The target is a BrnT family toxin: MVYTKNKSFSFEWDNLKSEKNLKKHGVSFELAMTVFDDPWAWITTDEKHSTVTEVREWIVGLSDNGVLVVVFTKRLHGKVYRIISARAASRRERRIYEDFKKLSF

The starting binder is a nanobody, numbered sequentially along its chain: QVQLVESGGGLVQPGGSLRLSCAASGFSFSFSNNYTVGWFRQAPGQGLEAVAAISIIGGGTYYADSVKGRFTISRDNSKNTLYLQMNSLRAEDTAVYYCAAYKVIGRDDFRVLYYWGQGTLVTVSS

This is the structural model for those sequences.
Amino acid sequence: MVYTKNKSFSFEWDNLKSEKNLKKHGVSFELAMTVFDDPWAWITTDEKHSTVTEVREWIVGLSDNGVLVVVFTKRLHGKVYRIISARAASRRERRIYEDFKKLSF
Amino acid sequence: QVQLVESGGGLVQPGGSLRLSCAASGFSFSFSNNYTVGWFRQAPGQGLEAVAAISIIGGGTYYADSVKGRFTISRDNSKNTLYLQMNSLRAEDTAVYYCAAYKVIGRDDFRVLYYWGQGTLVTVSS
């Protein structure tokens, strides 16, 4: 599946993984894409699940339906974002996200 | 080492306009860096208020309700500079305006790194 949000980049994913993720986590990859529009979203590297040829990253942010954790990788020099998995944020992850928006010192 | 330098503040009459700039060094605003950037302000005797922020990747924006329709955030990644266009200024917009960048590192013991500019004073007065 390829979805183009604007001319700068697009999203892609495996349709079978998307269906499995929806069944397991209740989160569609279409919903997961909306996290990338959240200016308060934060990104960190998933070093445990990254390889030399595929760096995996987390984005945590507000979707059209709640705060999600989305695992993705960048392709084509960052022109394509491949969604690997998505789930609702835990209570702790949501708390960190909300505190992040307050910009506590 | 990350540095943010604000400019463009000053004294302006109600209804006037100012454009703030924030020049960044020590990191890039490109989507390959995991920094988020935004504008914050602190009026005398008040706490910090987030004014505007812009997504590095999607270009989505946030505006405080008090500034919606009057302020516009933008960025120029080639110049590594964040902008805040402030129109229809009001006395209550008087504050020190800060550019901030921040990122999260780690997975289990998340830590937030904050970087702030020195601030630029905006005074809206007759």

The structures and outcomes described here are a model's predictions, plausible but never measured.

## Variant 1: S32D and V112Y

S32D in CDR1 and V112Y in CDR3 together came out behind the starting design in the prediction. The tyrosine kept valine's contact with target F100, reached L103 and I96, and hydrogen-bonded to the I96 backbone. The aspartate lost serine's faint contact with target K74. These contacts did not explain the setback, and the starting design remained the parent sequence.

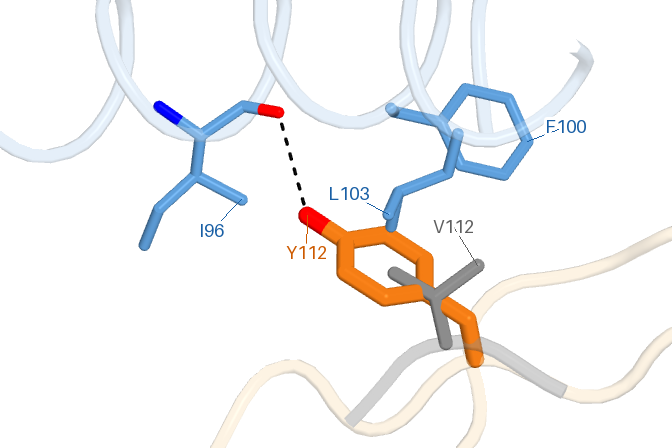
V112Y beside target I96, F100 and L103, with the old side chain gray, the new one orange and target residues blue. In every panel, a dashed line is a polar contact in that particular model; some don't hold up in repeat predictions, and the text doesn't count them.

## Variant 2: T61V and R107P

T61V in CDR2 and R107P in CDR3 were predicted to improve binding. Position 61 grazed target P39 either way. Proline gave up arginine's salt bridge to target D46 and rested against D46 and W58 instead. Its rigid ring may have steadied the loop, though neither mutation was tested alone. Both entered the parent sequence.

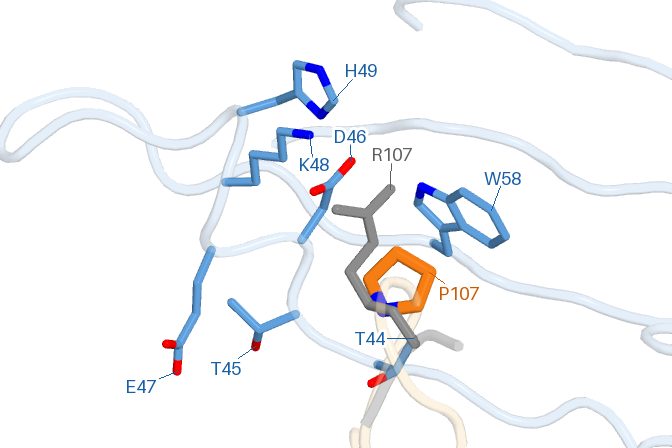
R107P with target residues including D46, K48 and W58.

## Variant 3: G106Q

G106Q in CDR3 was expected to hurt badly. Glycine had made a backbone hydrogen bond to target T44, which glutamine only skimmed, and binder S55 also lost its bond to the target F36 backbone. The loop probably needed glycine's small size or backbone freedom to lie against the target strand.

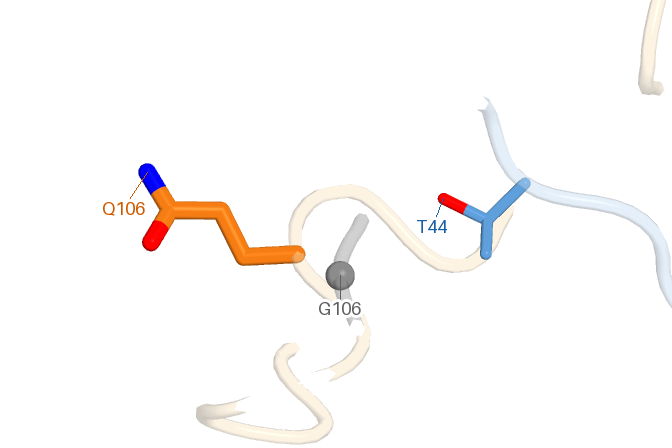
G106Q next to target T44.

## Variant 4: Y102W and D108E

The CDR3 pair Y102W and D108E was predicted to impair binding. Tyrosine had lain against target W42 and F100 and hydrogen-bonded to the I96 backbone. Tryptophan kept F100, traded W42 for W40 and lost the bond, suggesting a poorer fit for the larger ring. Glutamate escaped the like charge of target D46 but only brushed K48 and R92.

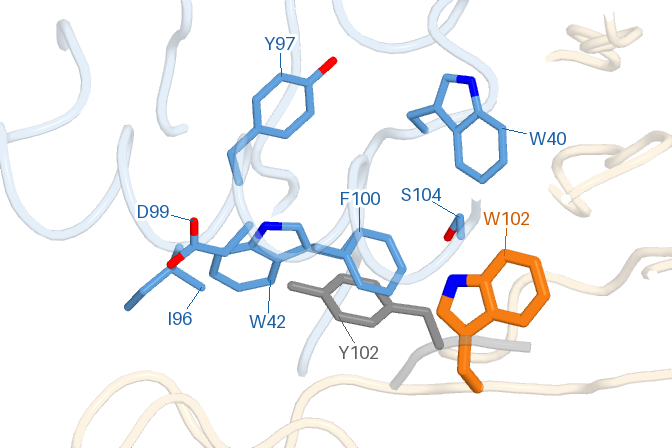
Y102W among target residues including W40, W42, I96 and F100.

## Variant 5: Y114L

With Y114L in CDR3, the design came out ahead in the prediction. Leucine touched target F100 and L103 just as tyrosine had, while binder N34 gained a hydrogen bond to target E57. The local contacts gave no clear reason, though a compact aliphatic side chain may suit this greasy patch. Y114L was carried forward.

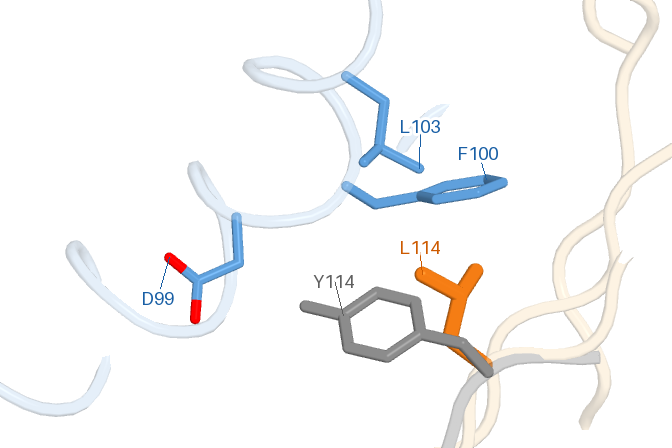
Y114L alongside target D99, F100 and L103.

## Variant 6: V104L and F110I

V104L and F110I, both in CDR3, fell far behind in the prediction, and the model could not place the binder reliably. In the parent sequence, V104 had contacted target W42 and I96 and made a backbone hydrogen bond to T44, while binder F110 lay against target W42, R92, E93 and I96. Both replacements were hydrophobic, so shape presumably mattered at one or both sites.

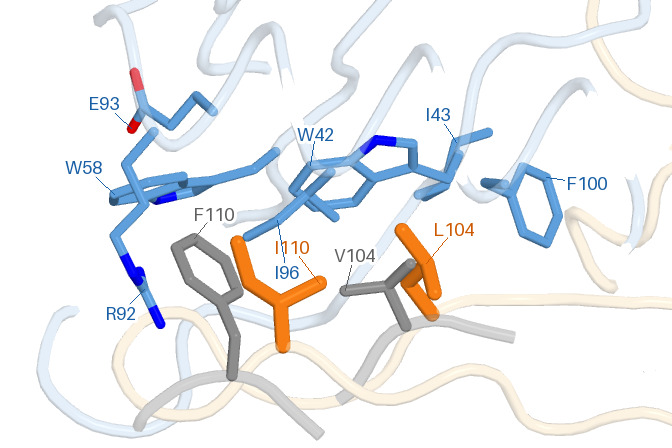
V104L and F110I with target residues including W42, R92, E93 and I96.

## Variant 7: T36S and Y102A

Combining T36S in CDR1 with Y102A in CDR3 was expected to hurt. Serine preserved the hydrogen bond to the target A41 backbone but no longer reached W40. Alanine held on to target F100, losing W42 and the bond to I96. Trimming both side chains probably left the target's aromatic surface less well covered.

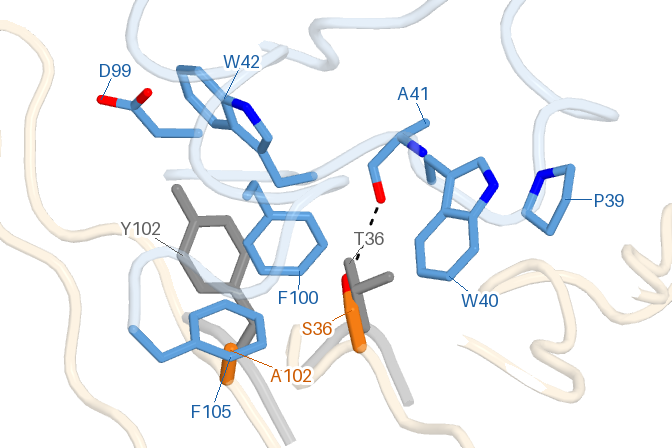
T36S and Y102A near target W40, A41, W42 and F100.

## Variant 8: V112R

V112R in CDR3 left predicted binding about the same. Where valine had hardly reached target I96, arginine lay against it and formed a salt bridge with D99. The cost of ordering and desolvating a long, charged side chain may have offset that gain. The parent sequence kept its valine.

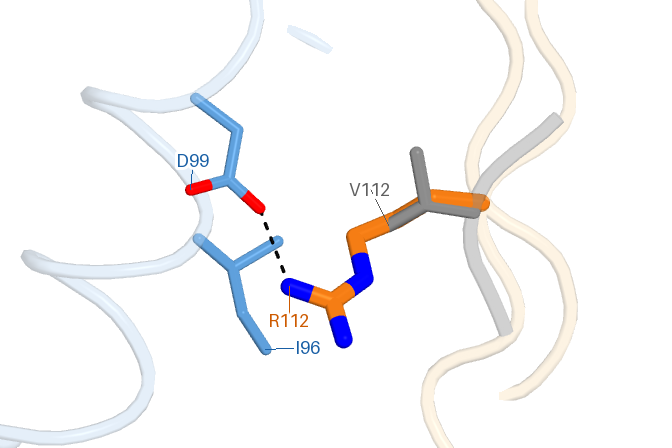
V112R with target I96 and D99.

## Variant 9: I105N and P107F

The CDR3 mutations I105N and P107F were predicted to impair binding severely. Position 105 stayed at the fringe of target T44. Phenylalanine spread across target W42, T44, W58, V60 and V69, but binder T36 and F40 both lost target F100. The bulky ring may have won its contacts at the expense of the wider fit, although the asparagine could also have been responsible.

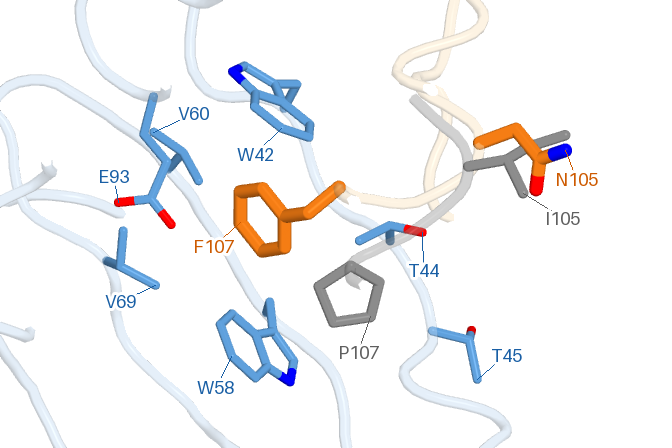
P107F and I105N near target W42, T44, W58, V60 and V69.

## Variant 10: P107G and D108S

P107G and D108S, neighbors in CDR3, came out behind in the prediction. Glycine lost proline's contacts with target D46 and W58. At position 108, serine removed the like charge near target D46 and exchanged contact with K48 for a backbone hydrogen bond to R92. Binder D109 also gained a salt bridge to target R92, but these polar gains apparently could not repay the lost packing or a looser loop.

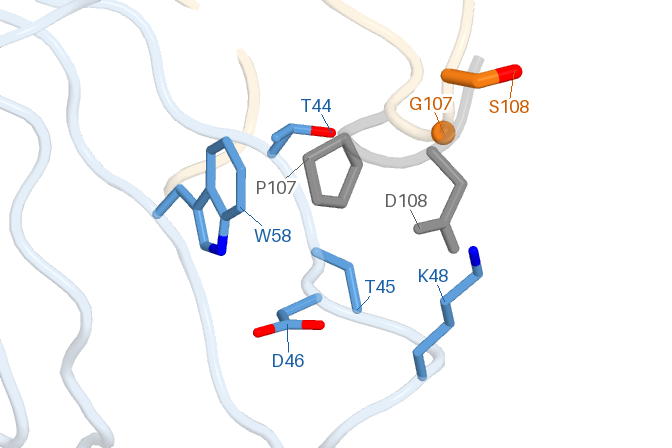
P107G and D108S beside target D46, K48 and W58.

## Variant 11: Y102L and P107R

In CDR3, Y102L plus the reversion P107R was expected to hurt. Arginine maintained contact with target W58, restored the D46 salt bridge and hydrogen-bonded to H49. Leucine touched target F100 and F105 but lacked tyrosine's W42 contact and bond to I96. Losing either the tyrosine's fit or the proline's rigidity could have outweighed the new interactions.

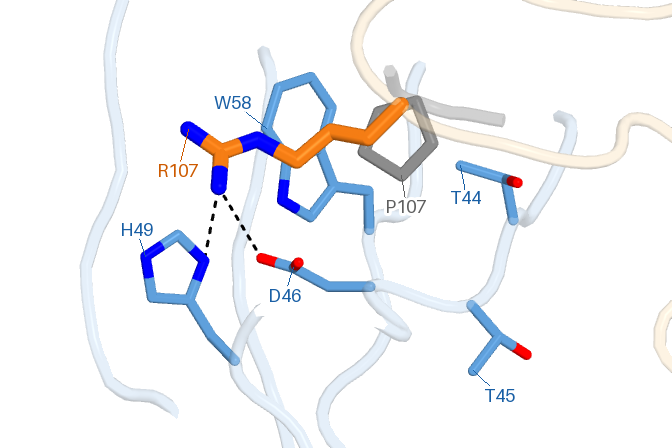
P107R with target residues including D46, H49 and W58.

## Variant 12: S55Y and I56T

The prediction put S55Y and I56T, both in CDR2, far behind the parent sequence. Serine had sat against target P39 and isoleucine against target I43, but the variant yielded no trustworthy binding arrangement to compare. Tyrosine may have crowded a tight spot, and threonine would have offered I43 less hydrophobic surface.

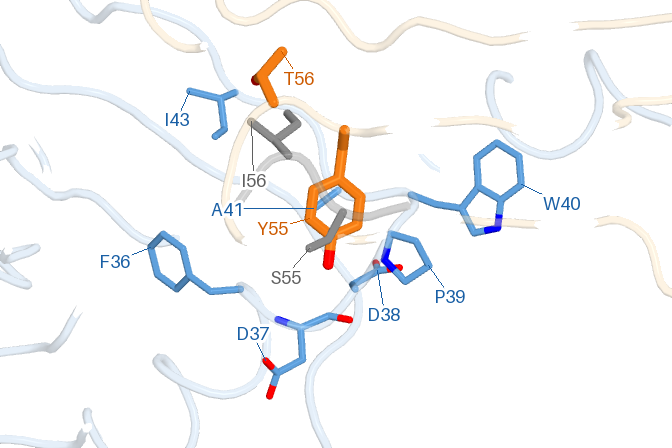
S55Y and I56T near target D37, P39 and I43.

## Variant 13: F31W and Y102W

F31W in CDR1 together with Y102W in CDR3 was predicted to impair binding greatly. At position 31, contact with target K74 dwindled to a graze. At position 102, tryptophan met target W40 but lost W42, F100 and the bond to I96. Binder T36 and F40 also lost target F100, suggesting that the extra bulk disturbed the surrounding packing.

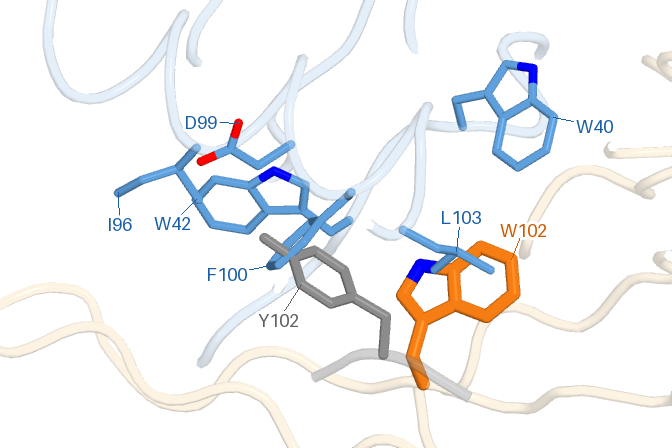
Y102W amid target W40, W42, I96 and F100.

## Variant 14: N34W and V112R

Pairing N34W in CDR1 with V112R in CDR3 was expected to help. Tryptophan gave up asparagine's hydrogen bond to target E57 and lay against both I43 and E57. Arginine again formed a salt bridge to target D99, and binder G59 gained a backbone hydrogen bond to target D37. Since V112R alone had made little difference, the broad ring at position 34 probably drove the gain, perhaps with the arginine's support. Both joined the parent sequence.

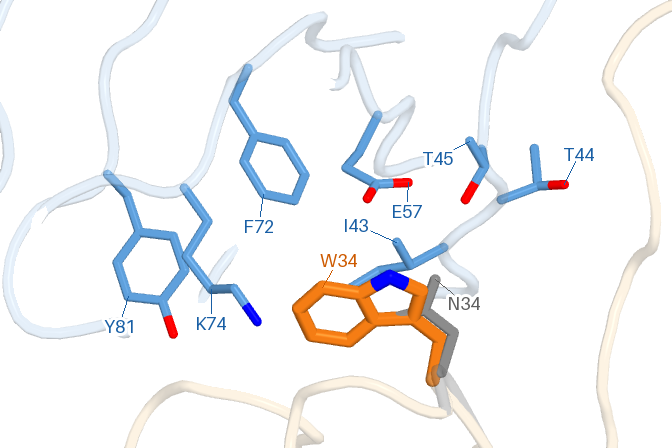
N34W with target residues including I43 and E57.

## Variant 15: V37L and A100Y

V37L in CDR1 and A100Y in CDR3 came out roughly level with the parent sequence in the prediction. Leucine lost valine's marginal contact with target F100, while tyrosine touched that residue as alanine had. Binder F40 and L114 gained target F105, but binder T36 and F40 lost target W40, so the changes may have canceled out. Neither mutation was kept.

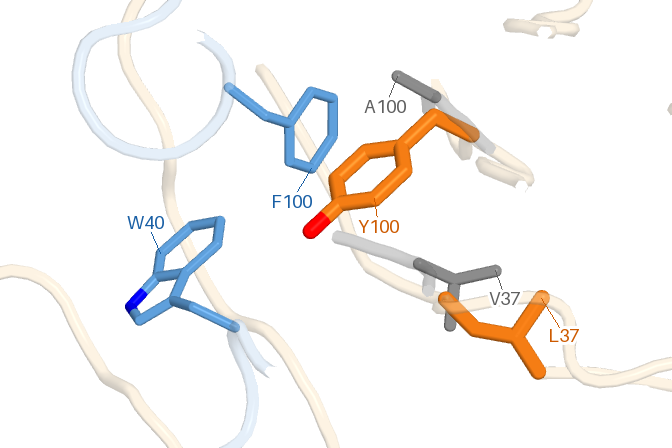
A100Y and V37L beside target W40 and F100.

## Variant 16: S55I

On its own, S55I in CDR2 was expected to hurt badly. Serine had rested against target D37, and with isoleucine the model found no dependable placement for the binder. Taken with the earlier variant containing S55Y, this suggested little room for a large side chain here.

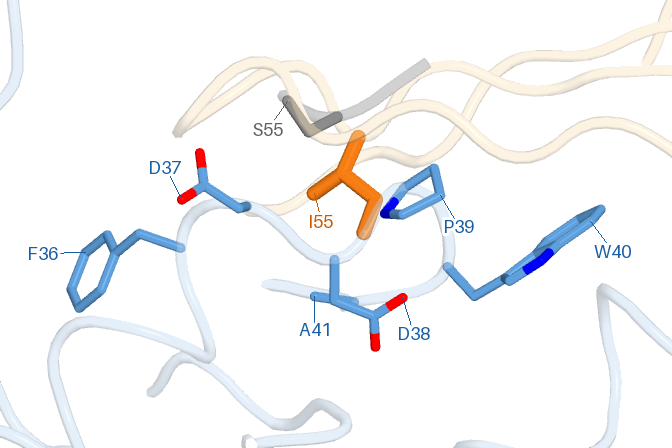
S55I overlaid on the parent sequence's pose, beside target F36 through A41.

## Variant 17: W34D and Y102A

W34D in CDR1 with Y102A in CDR3 landed far behind in the prediction. Aspartate retained target I43 but lost E57, whose negative charge may have repelled it. Alanine again kept target F100 while giving up W42 and the bond to I96. Removing either aromatic ring could have contributed.

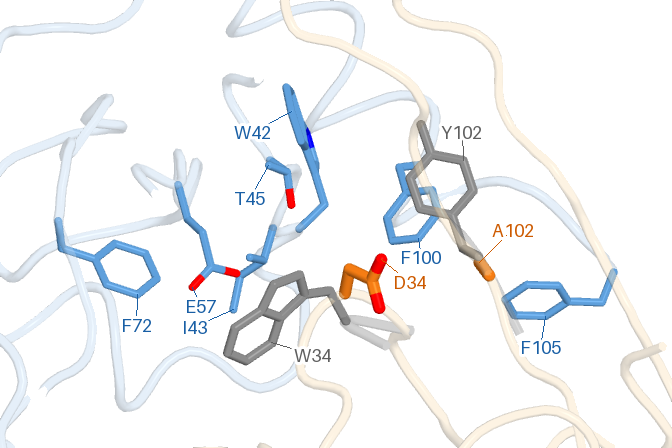
Y102A and W34D near target W42, I43, E57 and F100.

## Variant 18: S32L and F110I

S32L in CDR1 and F110I in CDR3 were predicted to impair binding sharply. Leucine lost serine's slight contact with target K74. Phenylalanine had spanned target W42, W58, R92, E93 and I96, whereas isoleucine reached only I96, and the binder shifted position. Both variants containing F110I fared very poorly, which suggests that the ring was an anchor, though neither isolated it.

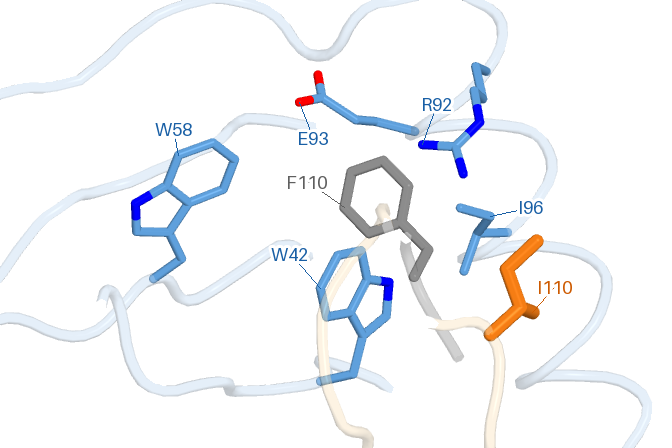
F110I with target W42, W58, R92, E93 and I96.

## What the predictions favor

The best design carried N34W, T61V, R107P, V112R and Y114L. It came out far ahead of the starting nanobody in the prediction, with a confidently modeled interface.

Its sequence was: QVQLVESGGGLVQPGGSLRLSCAASGFSFSFSNWYTVGWFRQAPGQGLEAVAAISIIGGGVYYADSVKGRFTISRDNSKNTLYLQMNSLRAEDTAVYYCAAYKVIGPDDFRRLLYWGQGTLVTVSS

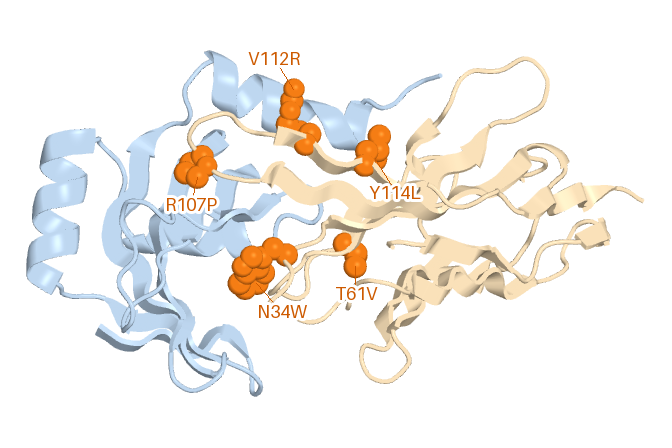
The final complex, with the target pale blue, the binder pale orange and side chains that differ from the start as orange spheres.

The predictions favor a binder that closely covers the target's hydrophobic W40, W42, I96, F100, L103 and F105. Binder T36, V104, Y102 and F110 did much of this work, supported by framework residues F40, L48 and W116. The preferred side chains appear to be a hydrogen-bonding tyrosine at 102, phenylalanine at 110, leucine over tyrosine at 114, and a broad aromatic at 34 against target I43 and E57.

They also favor compact residues where the binder's loops approach the target: serine at 55, glycine at 106 for its backbone bond to target T44, and probably proline at 107. They argue against adding bulk at 55 or 106, resizing Y102 or removing the F110 ring. Extra contacts alone were a poor guide, since even a new salt bridge could leave predicted binding unchanged.